The target was a LuxR family transcriptional regulator from Rhodospirillales.

Target sequence: MHQNAAVAASPSGPVAPPPPPRLTPRERQCLSLLGQGLLNKAIAHELGIARVTVDVHIASARRRLGARTREQALVKALRLDLIEVP

Starting nanobody, numbered sequentially along its chain: DVQLVESGGGLVNPGGSLRLSCAASGRSFSSSIMGWFRQAPGKEREFVVAIDPSGRTADAVSLEGRFTISRDNAKNTVYLQINSLRPEDTAVYYCASLVPVDPDDPDGDDYEMYWGQGTLVTVSS

Backbone model:
């Protein structure tokens, strides 16, 4: 698997710097479904997991990517070839 | 403006138990999702367990129910009970808070995420 380039640690605000931009399989699944237009409740239903688990995975993915919004996280993940949206 | 301080880490024997605490300050604790992550040396940070404002919980399936989260909204504190400790549980454990962007929309999908500084749990091998 091609290693994605490390995302620069920005912003360096009051929260800890994000880890390098690697996404877990669950984070990738959640972002891919977000890209298909599903809200978190629908993502949870599709994956057969609790809604709170989806909330955590998307928030964690945003943090790993240094994204300010869910939509920015989706765009960054696509640009870095971390996910595919069918 | 949310600050999270973990405590309770330390050295434990295999098969033992440990209780971690996370004291939250700042706004909106009672409406926040609280959770725990961990990061072992040289590995990626991974999800452990979370609890929503209504008390519903979910944990990572691979942890076999050995990790139990609870919350005390009166004390703005969340706890992690770790049972049947194994050497592979050795990690820095991080408290996390997901604060709703719109606290008046309980079904909203937008959260701001905050982290604590972590507390080290070492399980002797």
């Amino acid at each position: 698997m091609h290693q994605n380039a490390a995302v620069a640690a920005s912003p360096s605000g009051p929260v800890a710097p994000p880890p390098p931009p690697r996404l877990t399989p669950r984070e990738r699944q959640c972002l891919s479904l977000l890209g298909q237009g599903l809200l978190n409740k629908a993502i949870a239903h599709e994956l057969g997991i609790a809604r709170v688990t989806v909330d955590v995975h998307i928030a964690s993915a945003r943090r790993r990517l240094g994204a300010r919004t869910r939509e920015q996280a989706l765009v960054k993940a696509l640009r870095l070839d971390l996910i595919e949206v069918p | 403006d949310v600050q999270l301080v973990e405590s309770g880490g330390g050295l434990v024997n295999p098969g033992g138990s440990l209780r971690l605490s996370c004291a939250a300050s700042g706004r909106s604790f009672s409406s926040s999702i609280m959770g725990w992550f961990r990061q072992a040396p040289g590995k990626e940070r991974e999800f452990v367990v979370a609890i929503d404002p209504s008390g519903r919980t979910a944990d990572a399936v691979s942890l076999e129910g050995r990790f139990t989260i609870s919350r005390d909204n009166a004390k703005n504190t969340v706890y992690l009970q770790i049972n049947s400790l194994r050497p592979e549980d050795t990690a820095v454990y991080y408290c996390a808070s997901l604060v709703p962007v719109d606290p008046d929309d309980p079904d909203g999908d937008d959260y701001e995420m905050y982290w604590g500084q972590g507390t080290l749990v070492t399980v002797s091998s």

All structures and binding changes described here were predicted by a computational model, not observed experimentally.

## Trial 1: Position 109

The first change was D to Q at position 109, in the binder's CDR3 loop. D109 touched target N40 and formed salt bridges with R51 and R70, but lay near the target's negatively charged D55.

The change was predicted to boost binding and became the baseline. Q109 gave up both salt bridges but added packing against target L39 and another backbone hydrogen bond with N40. A neutral amide probably suited this mixed-charge patch by hydrogen bonding without repelling D55.

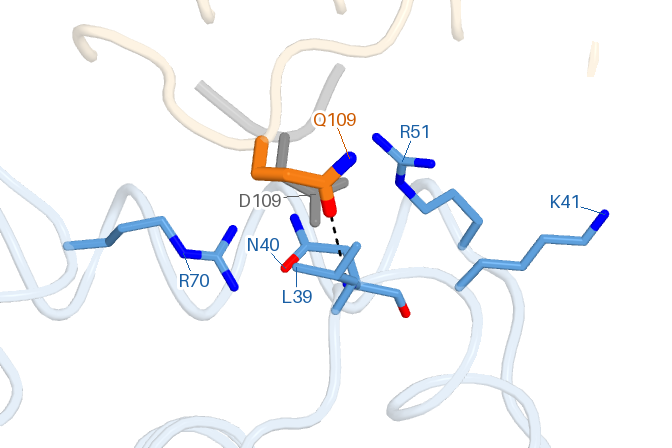
D to Q at position 109 beside target L39, N40, R51 and R70, with the old side chain gray, the new one orange and target residues blue. The close-ups each come from a single predicted structure, whose polar contacts are dashed; the description keeps to bonds found in a majority of the models.

## Trial 2: Position 98

This trial changed L to N at position 98 in CDR3, where leucine rested against target V56 and A59.

By the model, the variant was far less likely to bind, and L98 stayed. No reliable pose emerged, but a polar amide was plausibly a poor partner for two nonpolar side chains.

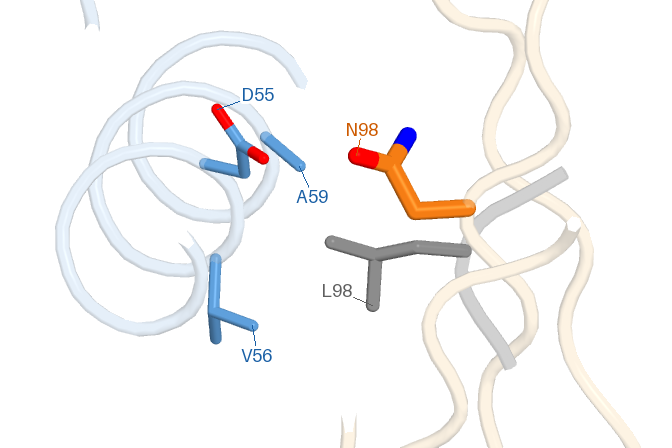
L to N at position 98, with target D55, V56 and A59.

## Trial 3: Positions 110 and 111

Two CDR3 changes came together: D to S at position 110 and Y to W at position 111. D110 formed a salt bridge with target R62 and hydrogen bonded to the R70 backbone, though near the like-charged E71. Y111 lay against target D55 and made a backbone hydrogen bond to R62.

The pair was predicted to diminish binding and was dropped. The binder's placement was uncertain; either the missing charge or the larger ring could have been responsible.

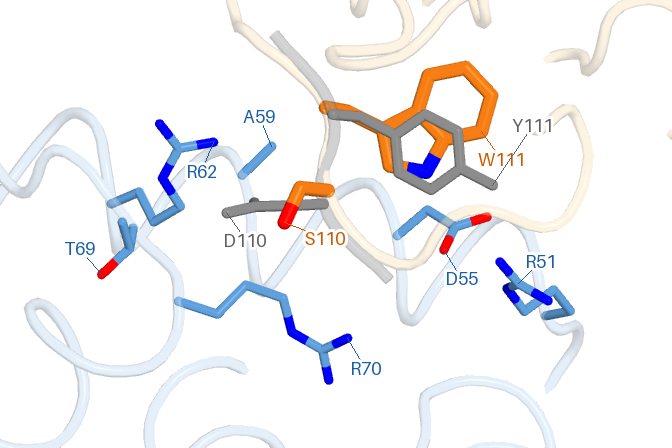
D to S at position 110 and Y to W at position 111, with target D55, R62 and R70.

## Trial 4: Positions 109 and 113

The changes, both in CDR3, were Q to M at position 109 and M to L at position 113. Q109 engaged target L39, N40 and R70, while M113 covered target A59, S60 and R63.

Predicted binding diminished sharply, so the baseline held. No dependable complex was modelled. Methionine lacks glutamine's hydrogen-bonding amide, which may have mattered, but the two effects were not separated.

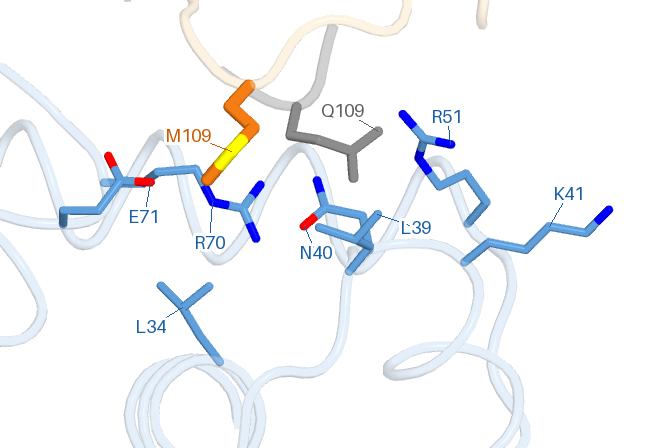
Q to M at position 109, overlaid on the baseline pose near target L39, N40 and R70.

## Trial 5: Positions 33 and 107

I to L at position 33 in CDR1 accompanied D to S at position 107 in CDR3. I33 contacted target V52 and D55, and D107 only grazed target R51.

The model rated this variant much less likely to bind, and it was set aside. Its contacts were unresolved, leaving altered side-chain branching and weaker attraction to R51 as possible causes.

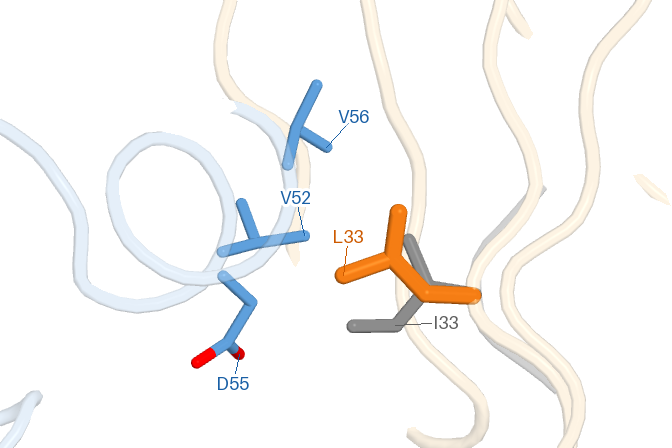
I to L at position 33, overlaid on the baseline pose near target V52, D55 and V56.

## Trial 6: Positions 109 and 110

Q to D at position 109 and D to N at position 110 shifted a negative charge one step along CDR3. Q109 had hydrogen bonded with target N40 and R70, and D110 had paired with target R62.

The shift was predicted to diminish binding greatly and was not kept. Although no pose was trustworthy, it restored the aspartate disfavored in trial 1 and removed a charged partner for R62, so both changes may have contributed.

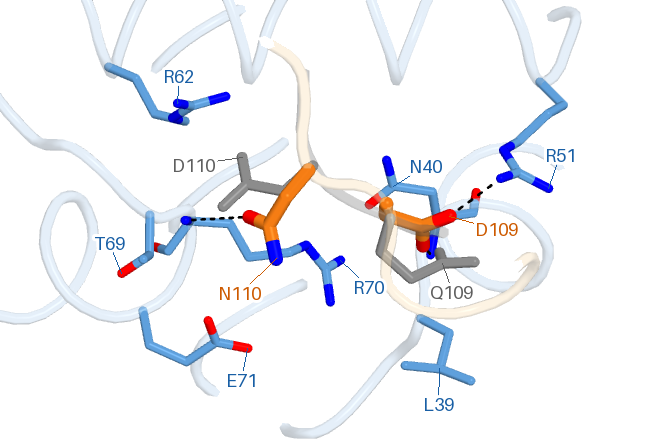
Q to D at position 109 and D to N at position 110, with target N40, R51, R62 and R70.

## Trial 7: Position 33

I to G at position 33 removed the CDR1 side chain lying against target V52 and D55.

The variant was less likely to bind, by the model, and I33 remained. G33 only brushed V52. Binder F47 and A50 gained contacts with target T53 and V52, respectively, but binder Q109 lost a backbone hydrogen bond to target N40. The new packing apparently could not replace isoleucine's nonpolar bulk.

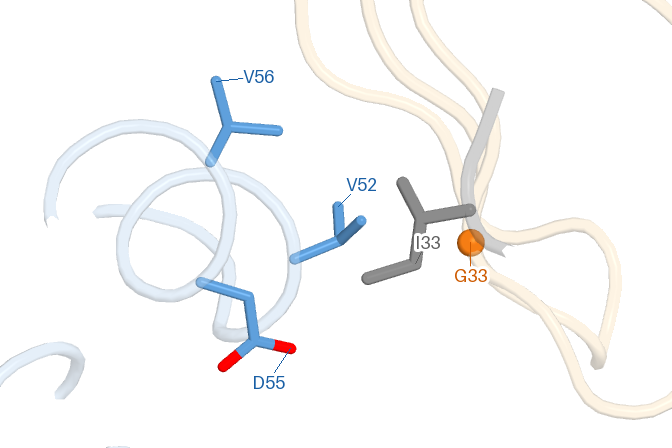
I to G at position 33, with target V52, D55 and V56.

## Trial 8: Position 113

Next came M to K at position 113 in CDR3. Methionine lay across target A59, S60 and R63, with a backbone hydrogen bond to R63.

Lysine was predicted to diminish binding severely and was discarded. The model could not settle on a pose. A positive charge probably fitted badly beside R63 and the nonpolar A59.

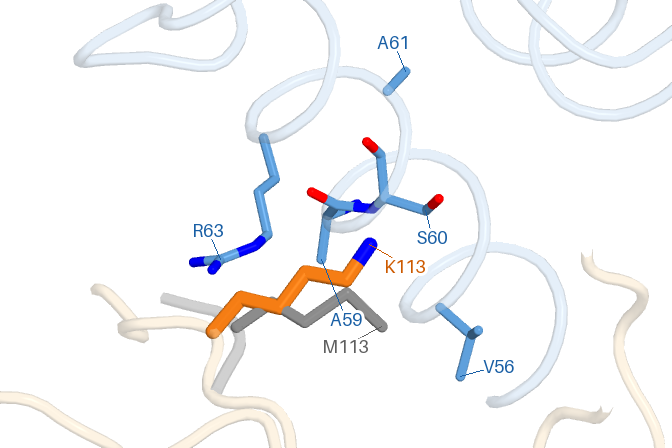
M to K at position 113, overlaid on the baseline pose near target A59, S60 and R63.

## Trial 9: Positions 109 and 111

This trial combined Q to E at position 109 with Y to N at position 111. In CDR3, Q109 touched target L39, N40 and R70, and Y111 touched target D55 and R62.

By the model, binding became far less likely, and neither change was kept. No clear pose was available. Glutamate may have revived the repulsion with D55, though this trial could not distinguish that from losing the ring.

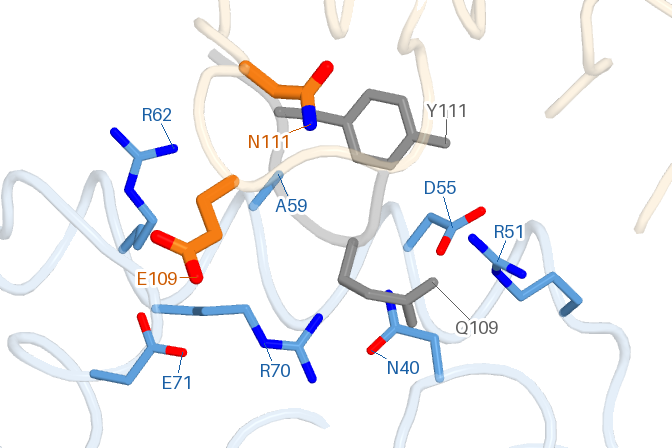
Q to E at position 109 and Y to N at position 111, overlaid on the baseline pose near target N40, D55, R62 and R70.

## Trial 10: Positions 52 and 111

D to I at position 52 in CDR2 was paired with Y to W at position 111 in CDR3. Binder D52 sat against target V52, and Y111 against target D55.

Together they were predicted to diminish binding steeply, leaving the baseline in place. Isoleucine would ordinarily suit a valine neighbor, but without reliable contacts the loss remained unexplained.

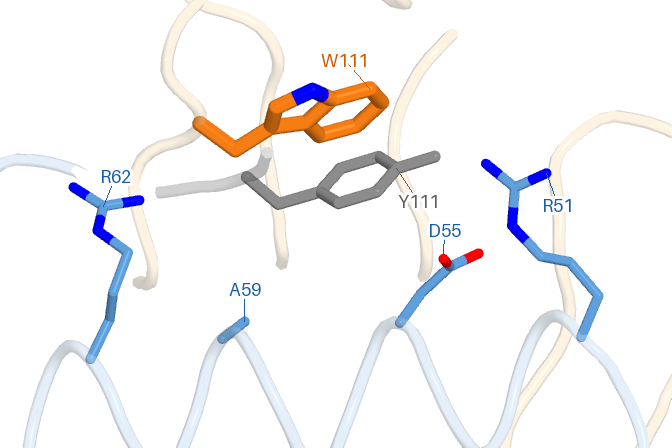
Y to W at position 111, overlaid on the baseline pose near target R51, D55, A59 and R62.

## Trial 11: Positions 110 and 111

The CDR3 changes were D to N at position 110 and Y to W at position 111. D110 engaged target R62 and R70, and Y111 met target D55 and R62.

The variant was much less likely to bind, by the model, and was dropped. Its placement was again unresolved. All three W111 variants had lost ground, hinting at crowding, but each carried a second change, here the loss of a salt-bridging charge.

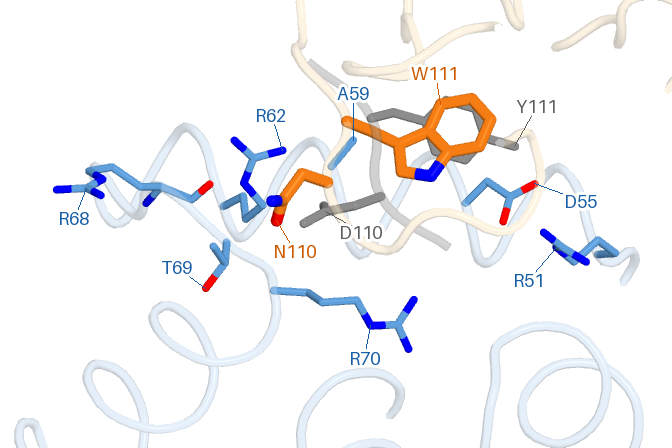
D to N at position 110 and Y to W at position 111, overlaid on the baseline pose near target D55, R62 and R70.

## Trial 12: Positions 58 and 98

A to S at position 58 in CDR2 joined L to N at position 98 in CDR3. A58 skimmed target A50, V52 and T53, while L98 contacted target V56 and A59.

Predicted binding was greatly diminished, and the baseline stood. No credible pose resulted. N98 alone had done similar damage, so little could be inferred about serine.

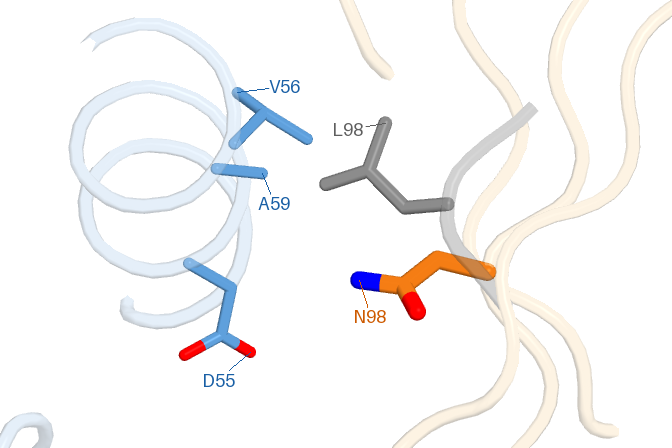
L to N at position 98, beside target D55, V56 and A59.

## Trial 13: Positions 58 and 108

The changes were A to G at position 58 in CDR2 and G to Y at position 108 in CDR3. A58 lightly touched target A50, V52 and T53, and G108 made a backbone hydrogen bond to target R51.

This pair was predicted to boost binding greatly, and both changes entered the baseline. Both positions kept their contacts, while binder F47 gained packing against target T53. Subtle reseating was possible, but the contacts did not explain so large a gain or identify which change produced it.

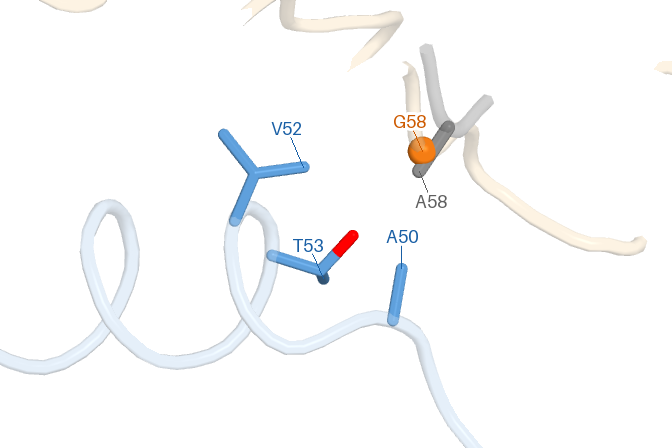
A to G at position 58, with target A50, V52 and T53.

## Trial 14: Position 111

Y to N at position 111 was tried alone. This CDR3 tyrosine leaned on target D55 and made a backbone hydrogen bond to R62.

The variant was about as likely to bind, by the model, and Y111 was retained. N111 lost the D55 packing but kept the hydrogen bond. The ring appeared dispensable here, which pointed toward E109 as the problem in trial 9, albeit on an older baseline.

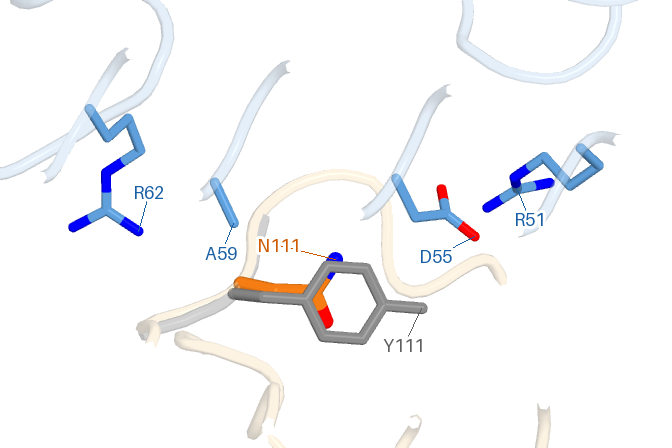
Y to N at position 111, with target R51, D55, A59 and R62.

## Trial 15: Positions 58 and 110

G to R at position 58 in CDR2 came with D to S at position 110 in CDR3. G58 brushed target A50, V52 and T53; D110 contacted target T69 and R70 and formed a salt bridge with R62.

The model predicted heavily diminished binding, and the pair was rejected. The binder adopted a different pose, with R58 contacting target L78 and forming a salt bridge with D81, while S110 had no stable partner. Added bulk at 58, lost charge at 110, or both may have disfavored the original pose.

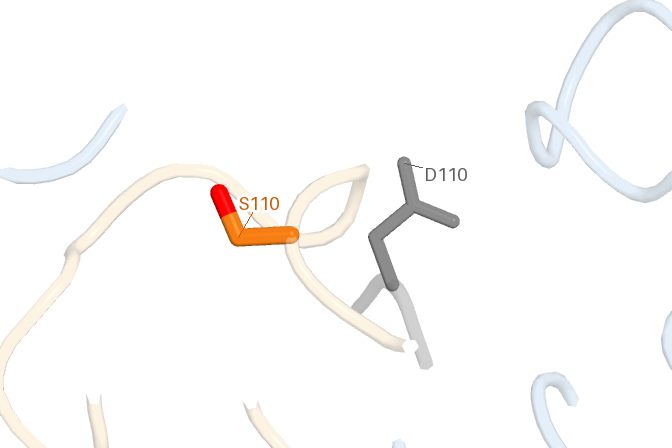
D to S at position 110, with the old binder overlaid on the new pose and no target residue close enough to draw.

## Trial 16: Positions 106 and 113

P to S at position 106 accompanied M to L at position 113, both in CDR3. P106 had no consistent target contact, and M113 lay against target A59, S60 and R63.

The variant was more likely to bind, by the model, and became the baseline. L113 kept that packing and regained a backbone hydrogen bond to R63, while S106 remained without a steady contact. Leucine's fit or a more flexible loop may have helped. Its tolerance here also cast suspicion on M109 in trial 4.

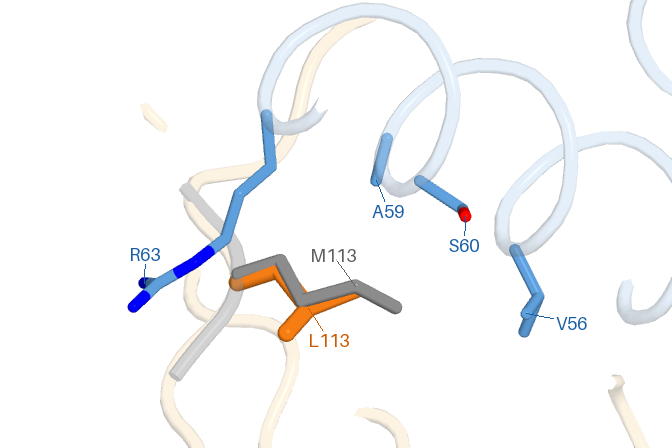
M to L at position 113, with target V56, A59, S60 and R63.

## Final design

The best design came from trial 16: DVQLVESGGGLVNPGGSLRLSCAASGRSFSSSIMGWFRQAPGKEREFVVAIDPSGRTGDAVSLEGRFTISRDNAKNTVYLQINSLRPEDTAVYYCASLVPVDPDDSDYQDYELYWGQGTLVTVSS

It carried G58, S106, Y108, Q109 and L113. By the model, it was far more likely to bind than the start, with a confidently predicted interface.

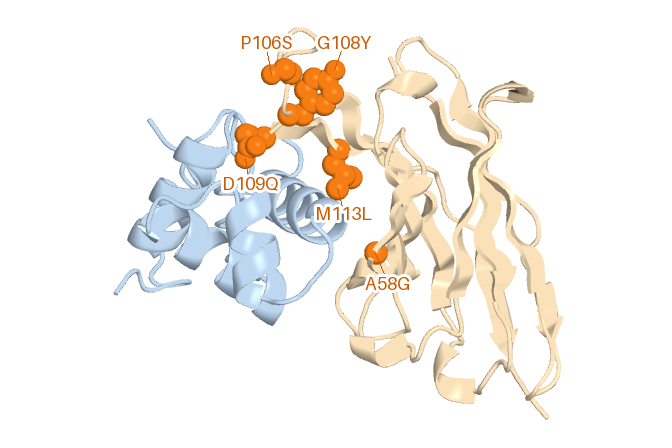
The final complex, with the target pale blue, the binder pale orange and side chains differing from the start as orange spheres.

## What the predictions favored

The predictions favored nonpolar binder side chains along the target's helical surface from V52 to R63: I33, L98, and leucine or methionine at 113. Binder F37, F47 and W115 added packing, and E44 and E112 paired with target arginines, though none of these was varied.

Charge preferences were local. Neutral, hydrogen-bonding glutamine was favored at binder position 109, while every variant lacking D110, a partner of target R62, fared worse, always alongside another change. Position 111 tolerated tyrosine or asparagine, both keeping the backbone hydrogen bond. G58 with Y108, and S106 with L113, were supported only as pairs.

The predictions argued against asparagine at binder position 98, glycine at 33, lysine at 113 and negative charge at 109. Tryptophan at 111 and arginine at 58 were also suspect, although neither was tested alone.